Target, a gamma-glutamylcyclotransferase from Pseudomonadota: MNSLFVYGTLAPGERNAHIMDGMTGTWQKASVRGKKFIKGWGRSKLAPGFFPDPNGDLVKGLIFRSNDLPAHWQRLDDFEGADYQRVEIEAILDTGELITTFIYRAVPRT

Starting antibody Fv: VH: QVQLQESGPGLVAPSQSLSITCTVSGFSLTSYYVNWVRQPPGKGLEWLGMIAIGGHTSYNSALKSRLSISKDNSKSQVFLKMNSLHTDDTARYYCAREDDLSFDYWGQGTTVTVSS VL: DIVLTQSPASLSASVGETVTITCRASGNIDEKLAWYQQKQGKSPQLLVYYAEYLDDGVPSRFSGSGSGTQYSLKINSLQPDDFGSYYCQHAAYVVTFGGGTKLEIK

Here is the predicted structure of the unmutated complex.
Amino acid sequence: MNSLFVYGTLAPGERNAHIMDGMTGTWQKASVRGKKFIKGWGRSKLAPGFFPDPNGDLVKGLIFRSNDLPAHWQRLDDFEGADYQRVEIEAILDTGELITTFIYRAVPRT
Amino acid sequence: QVQLQESGPGLVAPSQSLSITCTVSGFSLTSYYVNWVRQPPGKGLEWLGMIAIGGHTSYNSALKSRLSISKDNSKSQVFLKMNSLHTDDTARYYCAREDDLSFDYWGQGTTVTVSS
Amino acid sequence: DIVLTQSPASLSASVGETVTITCRASGNIDEKLAWYQQKQGKSPQLLVYYAEYLDDGVPSRFSGSGSGTQYSLKINSLQPDDFGSYYCQHAAYVVTFGGGTKLEIK
């Protein structure tokens, strides 16, 4: 699976868009089902978190597709850190088509 | 104890280049972005650019042809270079640590005067 | 690039009053806005991040609010130590500051 759904600062034009540099690919609008919290994750606890929920609301974002992703997953995992986990999720394209993609979900805090 | 300290030339002639060093302590340049901001006398804050953990840079669109930011992680130093100086570049120059889209620690700044 | 417009450019108020400073963005910034205080002759200091959260050590009489393109910093019960300049800031690929608001205490 050579795609990643982004809902935060990795998106084009956002603060951390440069983290996606070095990969050739395409961006497409999509949505995933779940809940997005504004804060509570990341080093400062400012960063947003997404929790998958098949009965949840649609959360808008972008899917990045690239055959270069397999060479970069470790670097992306390291960038996201321990507060996030890369998991599979079903995304809904604007066409209505369903695809399986990776996402960085928030790790629940205990 | 997070600290940033700028060191620069003070007085520089027009058309010459400016070099300022930001020395950091209490945190690693492998963990935080660093930004450069300037403030002309009596005026507001103007962002100049940043350097990311991995060395990626972004710059103020109006100034980017004259700016270069680099760093040496092992020396805990960030460098700002600005070419082709004008008297309008007279300002106090700051470096600041970025954490999650905001600048939580600032140096005390260094004044650079561009004058003949 | 996002443009931030602060108002007012300056204001005077008495100790004990409540004041509000506004910051308008040229497009939706999704609460990705910070506020800084700069006392005369000093470096800026972070007050508020993500539009509404106080940085550590900032007195609770400061509060931030807003969404979309409209944001505010409110200072309740002004103290003599509150005079200086205030700046809003947004970070995307590039960073932008508002033009600043100078607060004078009478």
């Amino acid at each position: 699976m050579n795609s990643l759904f982004v809902y935060g600062t990795l998106a084009p034009g956002e603060r951390n868009a440069h983290i996606m540099d070095g990969m050739t690919g395409t961006w497409q609008k999509a949505s995933v089902r779940g809940k997005k919290f504004i804060k509570g994750w990341g080093r400062s606890k400012l960063a947003p978190g997404f929790f998958p929920d098949p009965n949840g609301d649609l959360v808008k974002g972008l899917i990045f597709r690239s055959n270069d992703l397999p060479a970069h997953w470790q670097r992306l995992d390291d960038f996201e850190g321990a507060d996030y986990q890369r998991v599979e999720i079903e995304a809904i394209l604007d066409t209505g088509e369903l695809i399986t993609t990776f996402i960085y979900r928030a790790v629940p805090r205990t | 104890q997070v600290q940033l300290q700028e060191s620069g030339p003070g007085l520089v002639a027009p058309s010459q280049s400016l070099s300022i060093t930001c020395t950091v302590s209490g945190f690693s340049l492998t963990s935080y972005y660093v930004n450069w901001v300037r403030q002309p006398p009596g005026k507001g804050l103007e962002w100049l650019g940043m350097i990311a953990i991995g060395g990626h840079t972004s710059y103020n669109s109006a100034l980017k042809s004259r700016l270069s930011i680099s760093k040496d992680n092992s020396k805990s130093q960030v460098f700002l270079k600005m070419n082709s100086l004008h008297t309008d570049d007279t300002a106090r120059y700051y470096c600041a640590r970025e954490d999650d889209l905001s600048f939580d620690y600032w140096g005390q700044g260094t004044t650079v005067t561009v004058s003949s | 690039d996002i443009v931030l417009t602060q108002s007012p450019a300056s204001l005077s108020a008495s100790v004990g009053e409540t004041v509000t400073i506004t910051c308008r963005a040229s497009g939706n910034i999704d609460e990705k806005l910070a506020w800084y205080q700069q006392k005369q002759g000093k470096s800026p200091q972070l007050l508020v991040y993500y539009a509404e959260y106080l940085d550590d050590g900032v007195p609770s009489r400061f509060s931030g609010s807003g969404s979309g393109t409209q944001y505010s910093l409110k200072i309740n019960s002004l103290q003599p130590d509150d005079f200086g300049s205030y700046y809003c800031q947004h970070a995307a690929y590039v960073v932008t500051f508002g033009g600043g608001t100078k607060l004078e205490i009478k």

The site is mostly loops. One stretch, G13 to H18, presents E14, R15 and N16; another, from I38 to P48, includes R43, S44, K45 and L46. Antibody residues carry H: (heavy) or L: (light), target residues have no prefix, and numbering is sequential along each chain. All structures and effects here come from computer prediction, not measurement.

## Design 1

Q: H:L101 rests against R15, L:Y50 grazes L46 and P48, and the backbone of L:Y93 hydrogen-bonds to G13 and R15. What do H:L101K, L:Y50R and L:Y93N do together?

A: The design scores far below the start, with no reliable binding pose. Two added positive charges may suit this arginine- and lysine-rich site poorly, but no single replacement can be blamed.

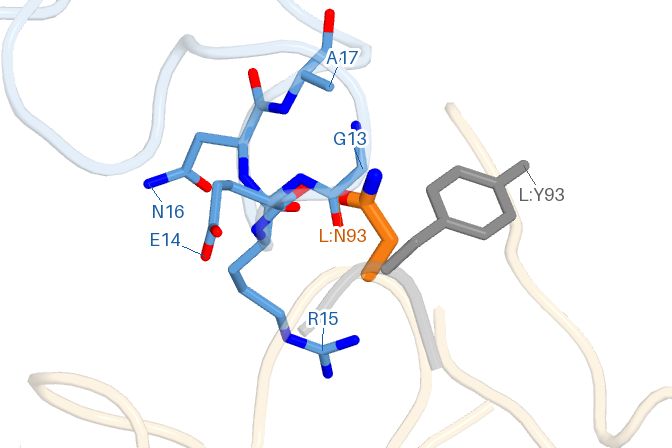
L:Y93N overlaid on the earlier pose near G13, E14 and R15, with the old side chain gray, the new one orange and target residues blue. Here and below, any dashes link polar atoms that lie close in one sampled model; the text follows the consensus of the predictions, so the two can differ.

## Design 2

Q: H:S58 only brushes R15. What if H:S58E joins H:L101Y and L:Y50H, at the positions beside R15 and L46?

A: Predicted affinity is lower than at the start. H:Y101 lies against T9 and R15, and L:H50 against K39 and L46, while H:E58 finds no lasting partner. These contacts do not explain the drop.

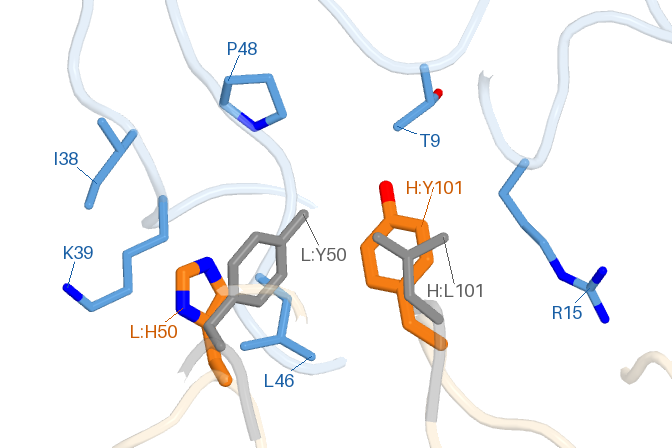
H:L101Y and L:Y50H with T9, R15, K39 and L46.

## Design 3

Q: H:D100, in the third heavy-chain loop, hydrogen-bonds to S44 and leans on L46. How does H:D100A fare?

A: It scores above the start and becomes the best design so far. Alanine gives up the hydrogen bond but stays against L46. Elsewhere, H:L101 reaches T9, L:Y53 meets I38, and L:D55 forms a salt bridge with K45. A small nonpolar group probably suits the leucine better than a charge does, letting the neighbors settle in.

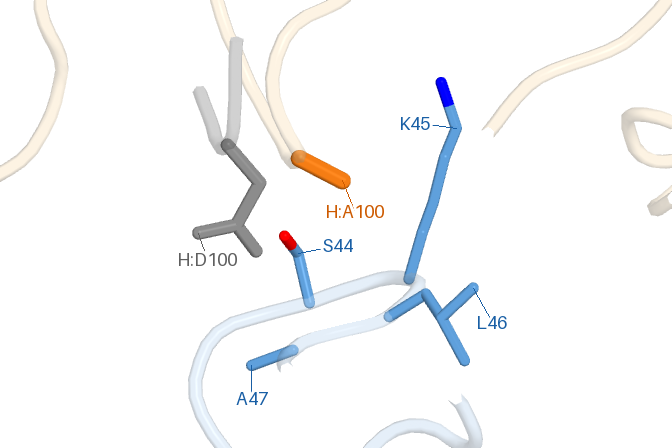
H:D100A with S44, K45 and L46.

## Design 4

Q: H:S58 skims R15, H:D104 lies against K45, and the L:A92 backbone hydrogen-bonds to R15. What comes of H:S58Y, H:D104Q and L:A92E?

A: Predicted affinity is far lower than for the best design so far, and the placement of the antibody is uncertain. Removing an acid beside K45 or adding one near E14 could each hurt, as could the bulkier tyrosine.

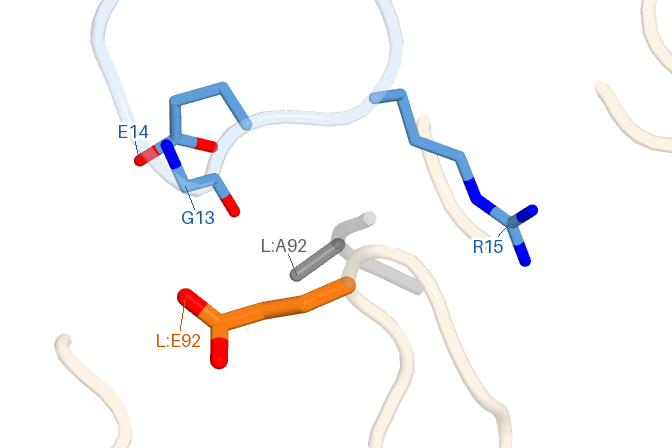
L:A92E with G13, E14 and R15.

## Design 5

Q: L:A91, in the third light-chain loop, makes slight contact with R15. What happens with L:A91D alone?

A: This scores far below the best design so far and yields no trustworthy pose. An acid beside an arginine looks attractive, but R15 already pairs with H:E98. A second carboxylate may lose its surrounding water without gaining a well-placed partner.

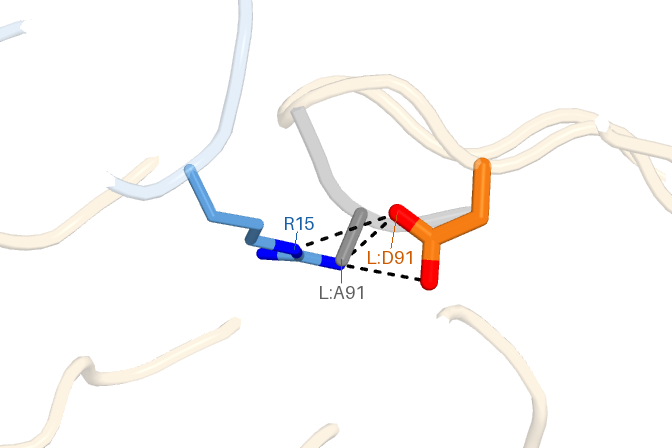
L:A91D with R15.

## Design 6

Q: H:H56 sits against H18, L:A91 grazes R15, and L:Y93 holds G13 and R15 through its backbone. What about H:H56Y, L:A91V and L:Y93A?

A: Predicted affinity is higher, and all three are carried forward in the new best design so far. H:Y56 stays against H18, L:V91 now presses on R15, and L:A93 keeps the backbone bonds, which evidently need no ring. Valine may fit the arginine's hydrocarbon stem where aspartate does not, though the gain belongs to the trio.

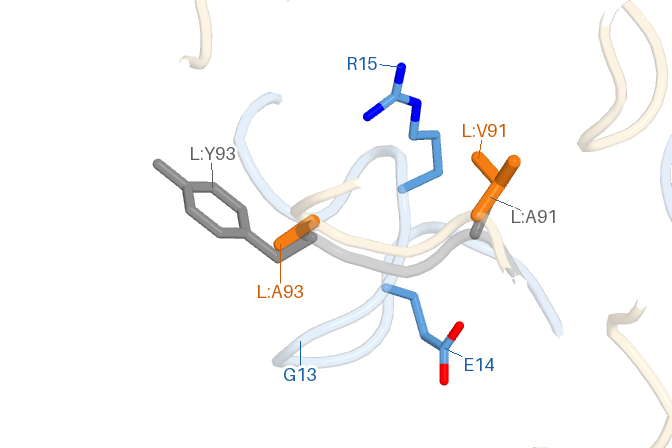
L:Y93A and L:A91V with G13, E14 and R15.

## Design 7

Q: H:E98 forms a salt bridge with R15, L:D55 forms one with K45, and L:A93 makes backbone bonds to G13 and R15. What follows from H:E98D, L:D55W and L:A93Y?

A: The design falls far below the best so far, with no dependable pose. Tyrosine at L:93 is compatible with earlier poses, so suspicion rests more on the salt bridges: one acid is shortened and the other removed.

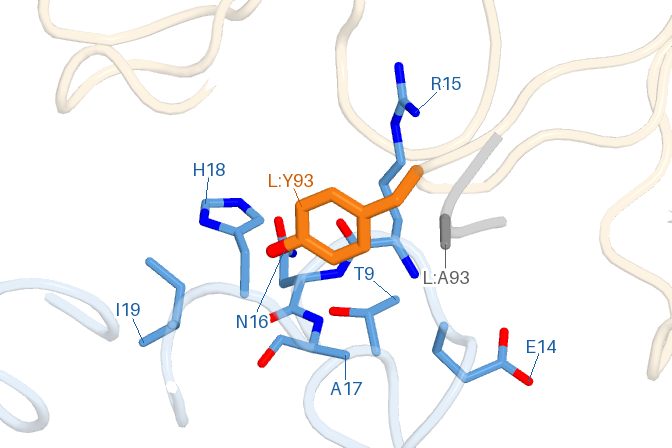
L:A93Y overlaid on the earlier pose near E14, R15, N16 and H18.

## Design 8

Q: H:Y33 hydrogen-bonds to N16 and H18, L:Y49 rests on K45, and the L:A92 backbone bonds to R15. How do H:Y33S, L:Y49D and L:A92R compare?

A: Together they give lower predicted affinity than the best design so far. L:R92 keeps its backbone bond and adds a salt bridge to E14 and a hydrogen bond to G13, while L:D49 touches L46. However, H:S33 loses steady contact, L:K32 no longer nestles against E14, and L:A93 loses its bond to G13. The arginine may partly displace existing contacts, and the losses seem to outweigh the gains.

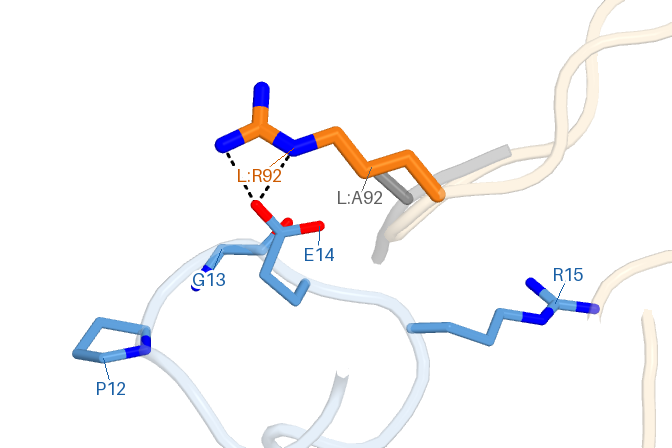
L:A92R with G13, E14 and R15.

## Design 9

Q: H:E98 both lies along R15 and pairs with its charge. What does H:E98L do by itself?

A: It scores far below the best design so far, and the complex cannot be placed with confidence. Leucine offers similar bulk but no charge, so the salt bridge appears central. Design 7 is consistent with glutamate's length mattering too, without isolating it.

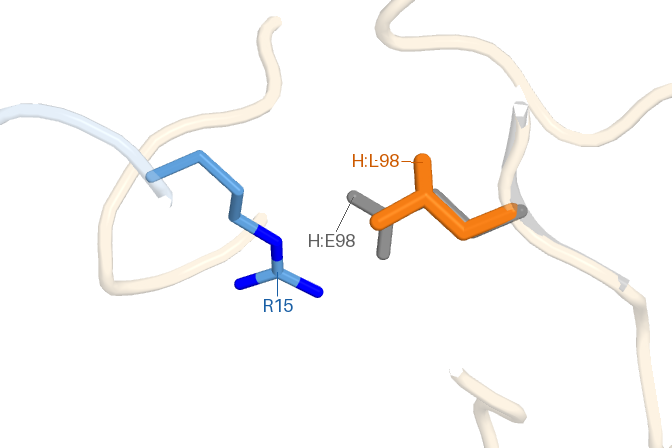
H:E98L overlaid on the earlier pose beside R15.

## Design 10

Q: H:N35 hydrogen-bonds to R15. What is the effect of H:N35Y?

A: Predicted affinity drops below that of the best design so far. Tyrosine only skims R15. H:M50 and L:V91 lose their contact with that arginine, and L:Y53 leaves K39, although H:Y33 gains R15 and H:D99 gains S44. The ring probably crowds the pocket that holds R15.

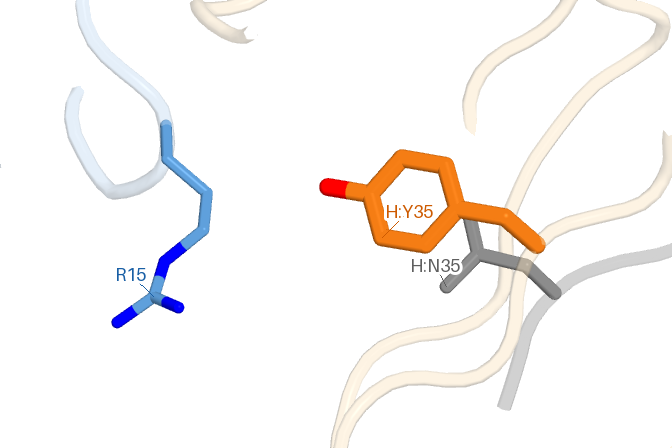
H:N35Y with R15.

## Design 11

Q: The hydrogen bonds to N16 and H18 come from H:Y33. How does H:Y33F, which removes only the hydroxyl, fare?

A: It scores below the best design so far. Phenylalanine just brushes R15 and N16, both hydrogen bonds disappear, and L:Y53 loses K39. The hydroxyl on a long ring appears to be what counts, since the short serine of design 8 also makes no such bonds.

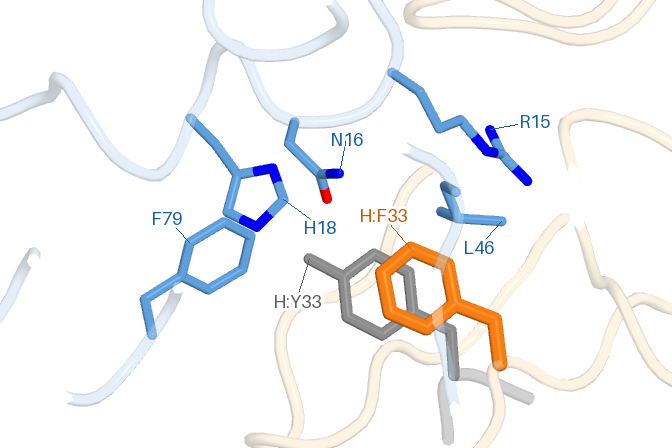
H:Y33F with R15, N16 and H18.

## Design 12

Q: In the second light-chain loop, L:Y53 covers I38 and K39, L:L54 has no regular target contact, and L:D55 pairs with K45. What do L:Y53H, L:L54I and L:D55Y bring?

A: Their predicted affinity is lower than that of the best design so far. L:H53 retains only I38, and neither L:I54 nor L:Y55 engages the target. The missing salt bridge and the smaller ring are both plausible causes.

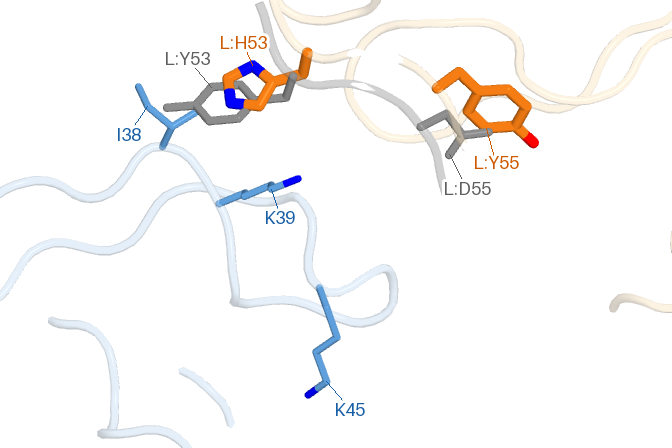
L:Y53H and L:D55Y with I38, K39 and K45.

## Design 13

Q: The framework residue L:Y49 rests on K45. What happens with L:Y49M?

A: The design scores above the best so far and takes its place. Methionine touches both K45 and L46. H:D99 gains contact with S44 and a hydrogen bond to the K45 backbone, and H:D104 closes against K45, while L:Y53 lets go of K39. A flexible nonpolar chain probably lets this target loop sit closer than the rigid ring does.

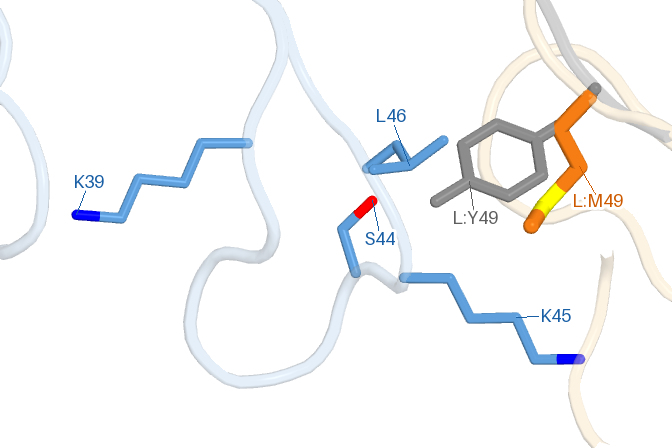
L:Y49M with K39, S44, K45 and L46.

## Design 14

Q: L:Y50 now lies over I38 and L46. What does L:Y50W change?

A: Predicted affinity is about level with the best design so far, so tyrosine stays. Tryptophan keeps both contacts and adds P48. This nonpolar patch seems to accept either ring without rewarding the extra size.

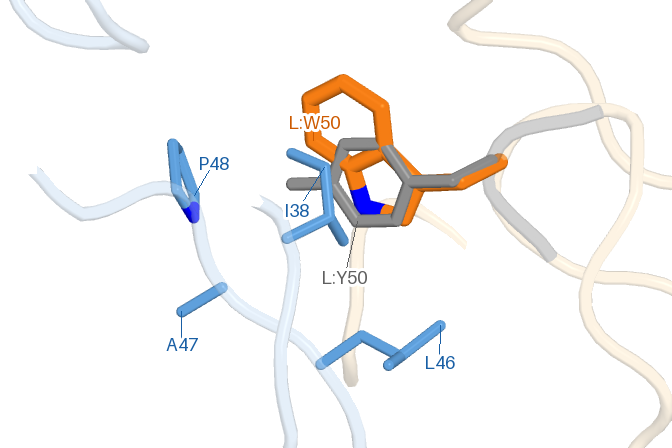
L:Y50W with I38, L46 and P48.

## Design 15

Q: H:D104 sits against K45 and forms a salt bridge with it. How does H:D104W compare?

A: It scores below the best design so far. H:W104 turns to R43, touching it and making a backbone hydrogen bond, and L:D55 also pairs with R43. Meanwhile H:D99 loses its bonds to S44 and K45 and its close contact with K45. The new R43 contacts apparently cannot make up for the disrupted network.

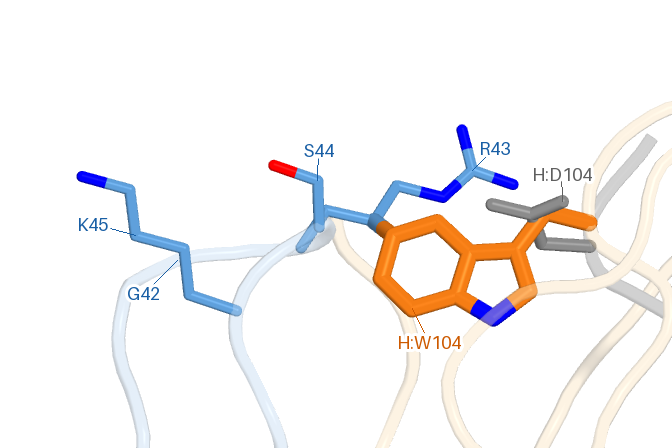
H:D104W with R43, S44 and K45.

## Design 16

Q: L:K32 lies against E14 and pairs with its charge. What is the result of L:K32R?

A: It scores about the same as the best design so far, and lysine is retained. Arginine keeps the salt bridge but approaches the like charge of K36. Elsewhere, H:Y32 bonds to the R43 backbone and H:Y33 settles against N16. Either positive residue seems to serve E14.

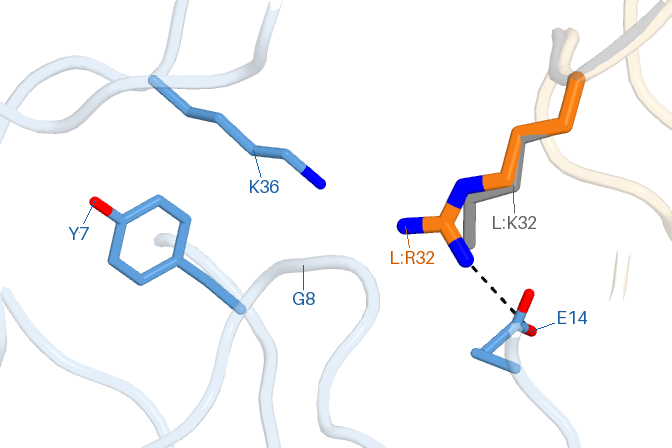
L:K32R with E14 and K36.

## Design 17

Q: H:Y105 makes only glancing contact with K45. What does H:Y105F do?

A: Predicted affinity is essentially unchanged from the best design so far, which keeps its tyrosine. Phenylalanine grazes K45 in the same way, suggesting that this hydroxyl, unlike that of H:Y33, contributes little.

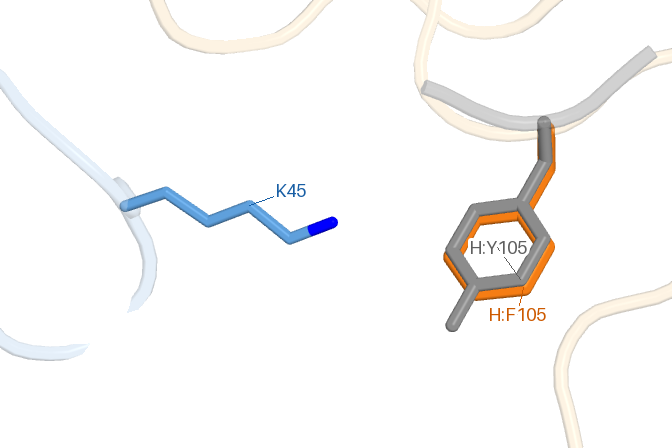
H:Y105F with K45.

## What this target wants

Design 13 is the overall best, carrying H:H56Y, H:D100A, L:Y49M, L:A91V and L:Y93A. It scores far above the start, and its interface is predicted with confidence.

Its sequence: VH: QVQLQESGPGLVAPSQSLSITCTVSGFSLTSYYVNWVRQPPGKGLEWLGMIAIGGYTSYNSALKSRLSISKDNSKSQVFLKMNSLHTDDTARYYCAREDALSFDYWGQGTTVTVSS VL: DIVLTQSPASLSASVGETVTITCRASGNIDEKLAWYQQKQGKSPQLLVMYAEYLDDGVPSRFSGSGSGTQYSLKINSLQPDDFGSYYCQHVAAVVTFGGGTKLEIK

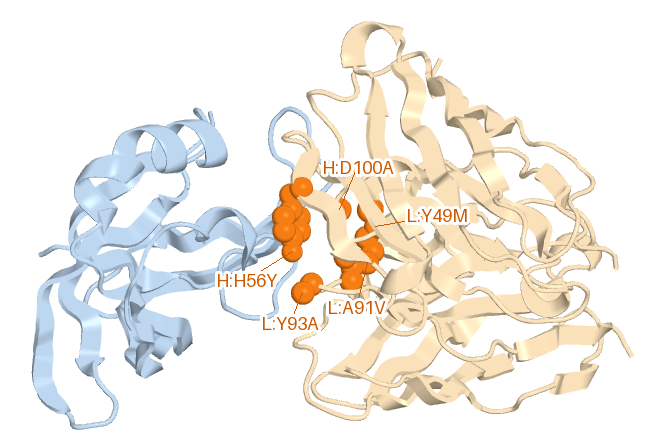
The whole final complex, with the target pale blue, the antibody pale orange and side chains that differ from the start as orange spheres.

The predictions favor a close-fitting pocket for R15: glutamate at H:98 for its charge, a small hydrogen-bonding residue at H:35, and nonpolar walls from H:M50, H:L101 and L:V91. The backbone at L:92 and L:93 holds R15 and G13, and alanine suffices at both. Nearby, N16 and H18 call for the hydroxyl of H:Y33, with H:Y56 against H18, and E14 takes lysine or arginine at L:32.

On the other side of the site, the predictions favor acids at H:104 and L:55 facing K45, with H:D99 bonding to S44 and the K45 backbone. L46 and I38 suit nonpolar surfaces: small at H:100, flexible at L:49, and aromatic at L:50 and L:53.

They argue against removing the acids paired with R15 and K45, adding an acid at L:91, putting a bulky ring at H:35, or dropping the H:33 hydroxyl. Extra contacts appear to help only when the existing network survives.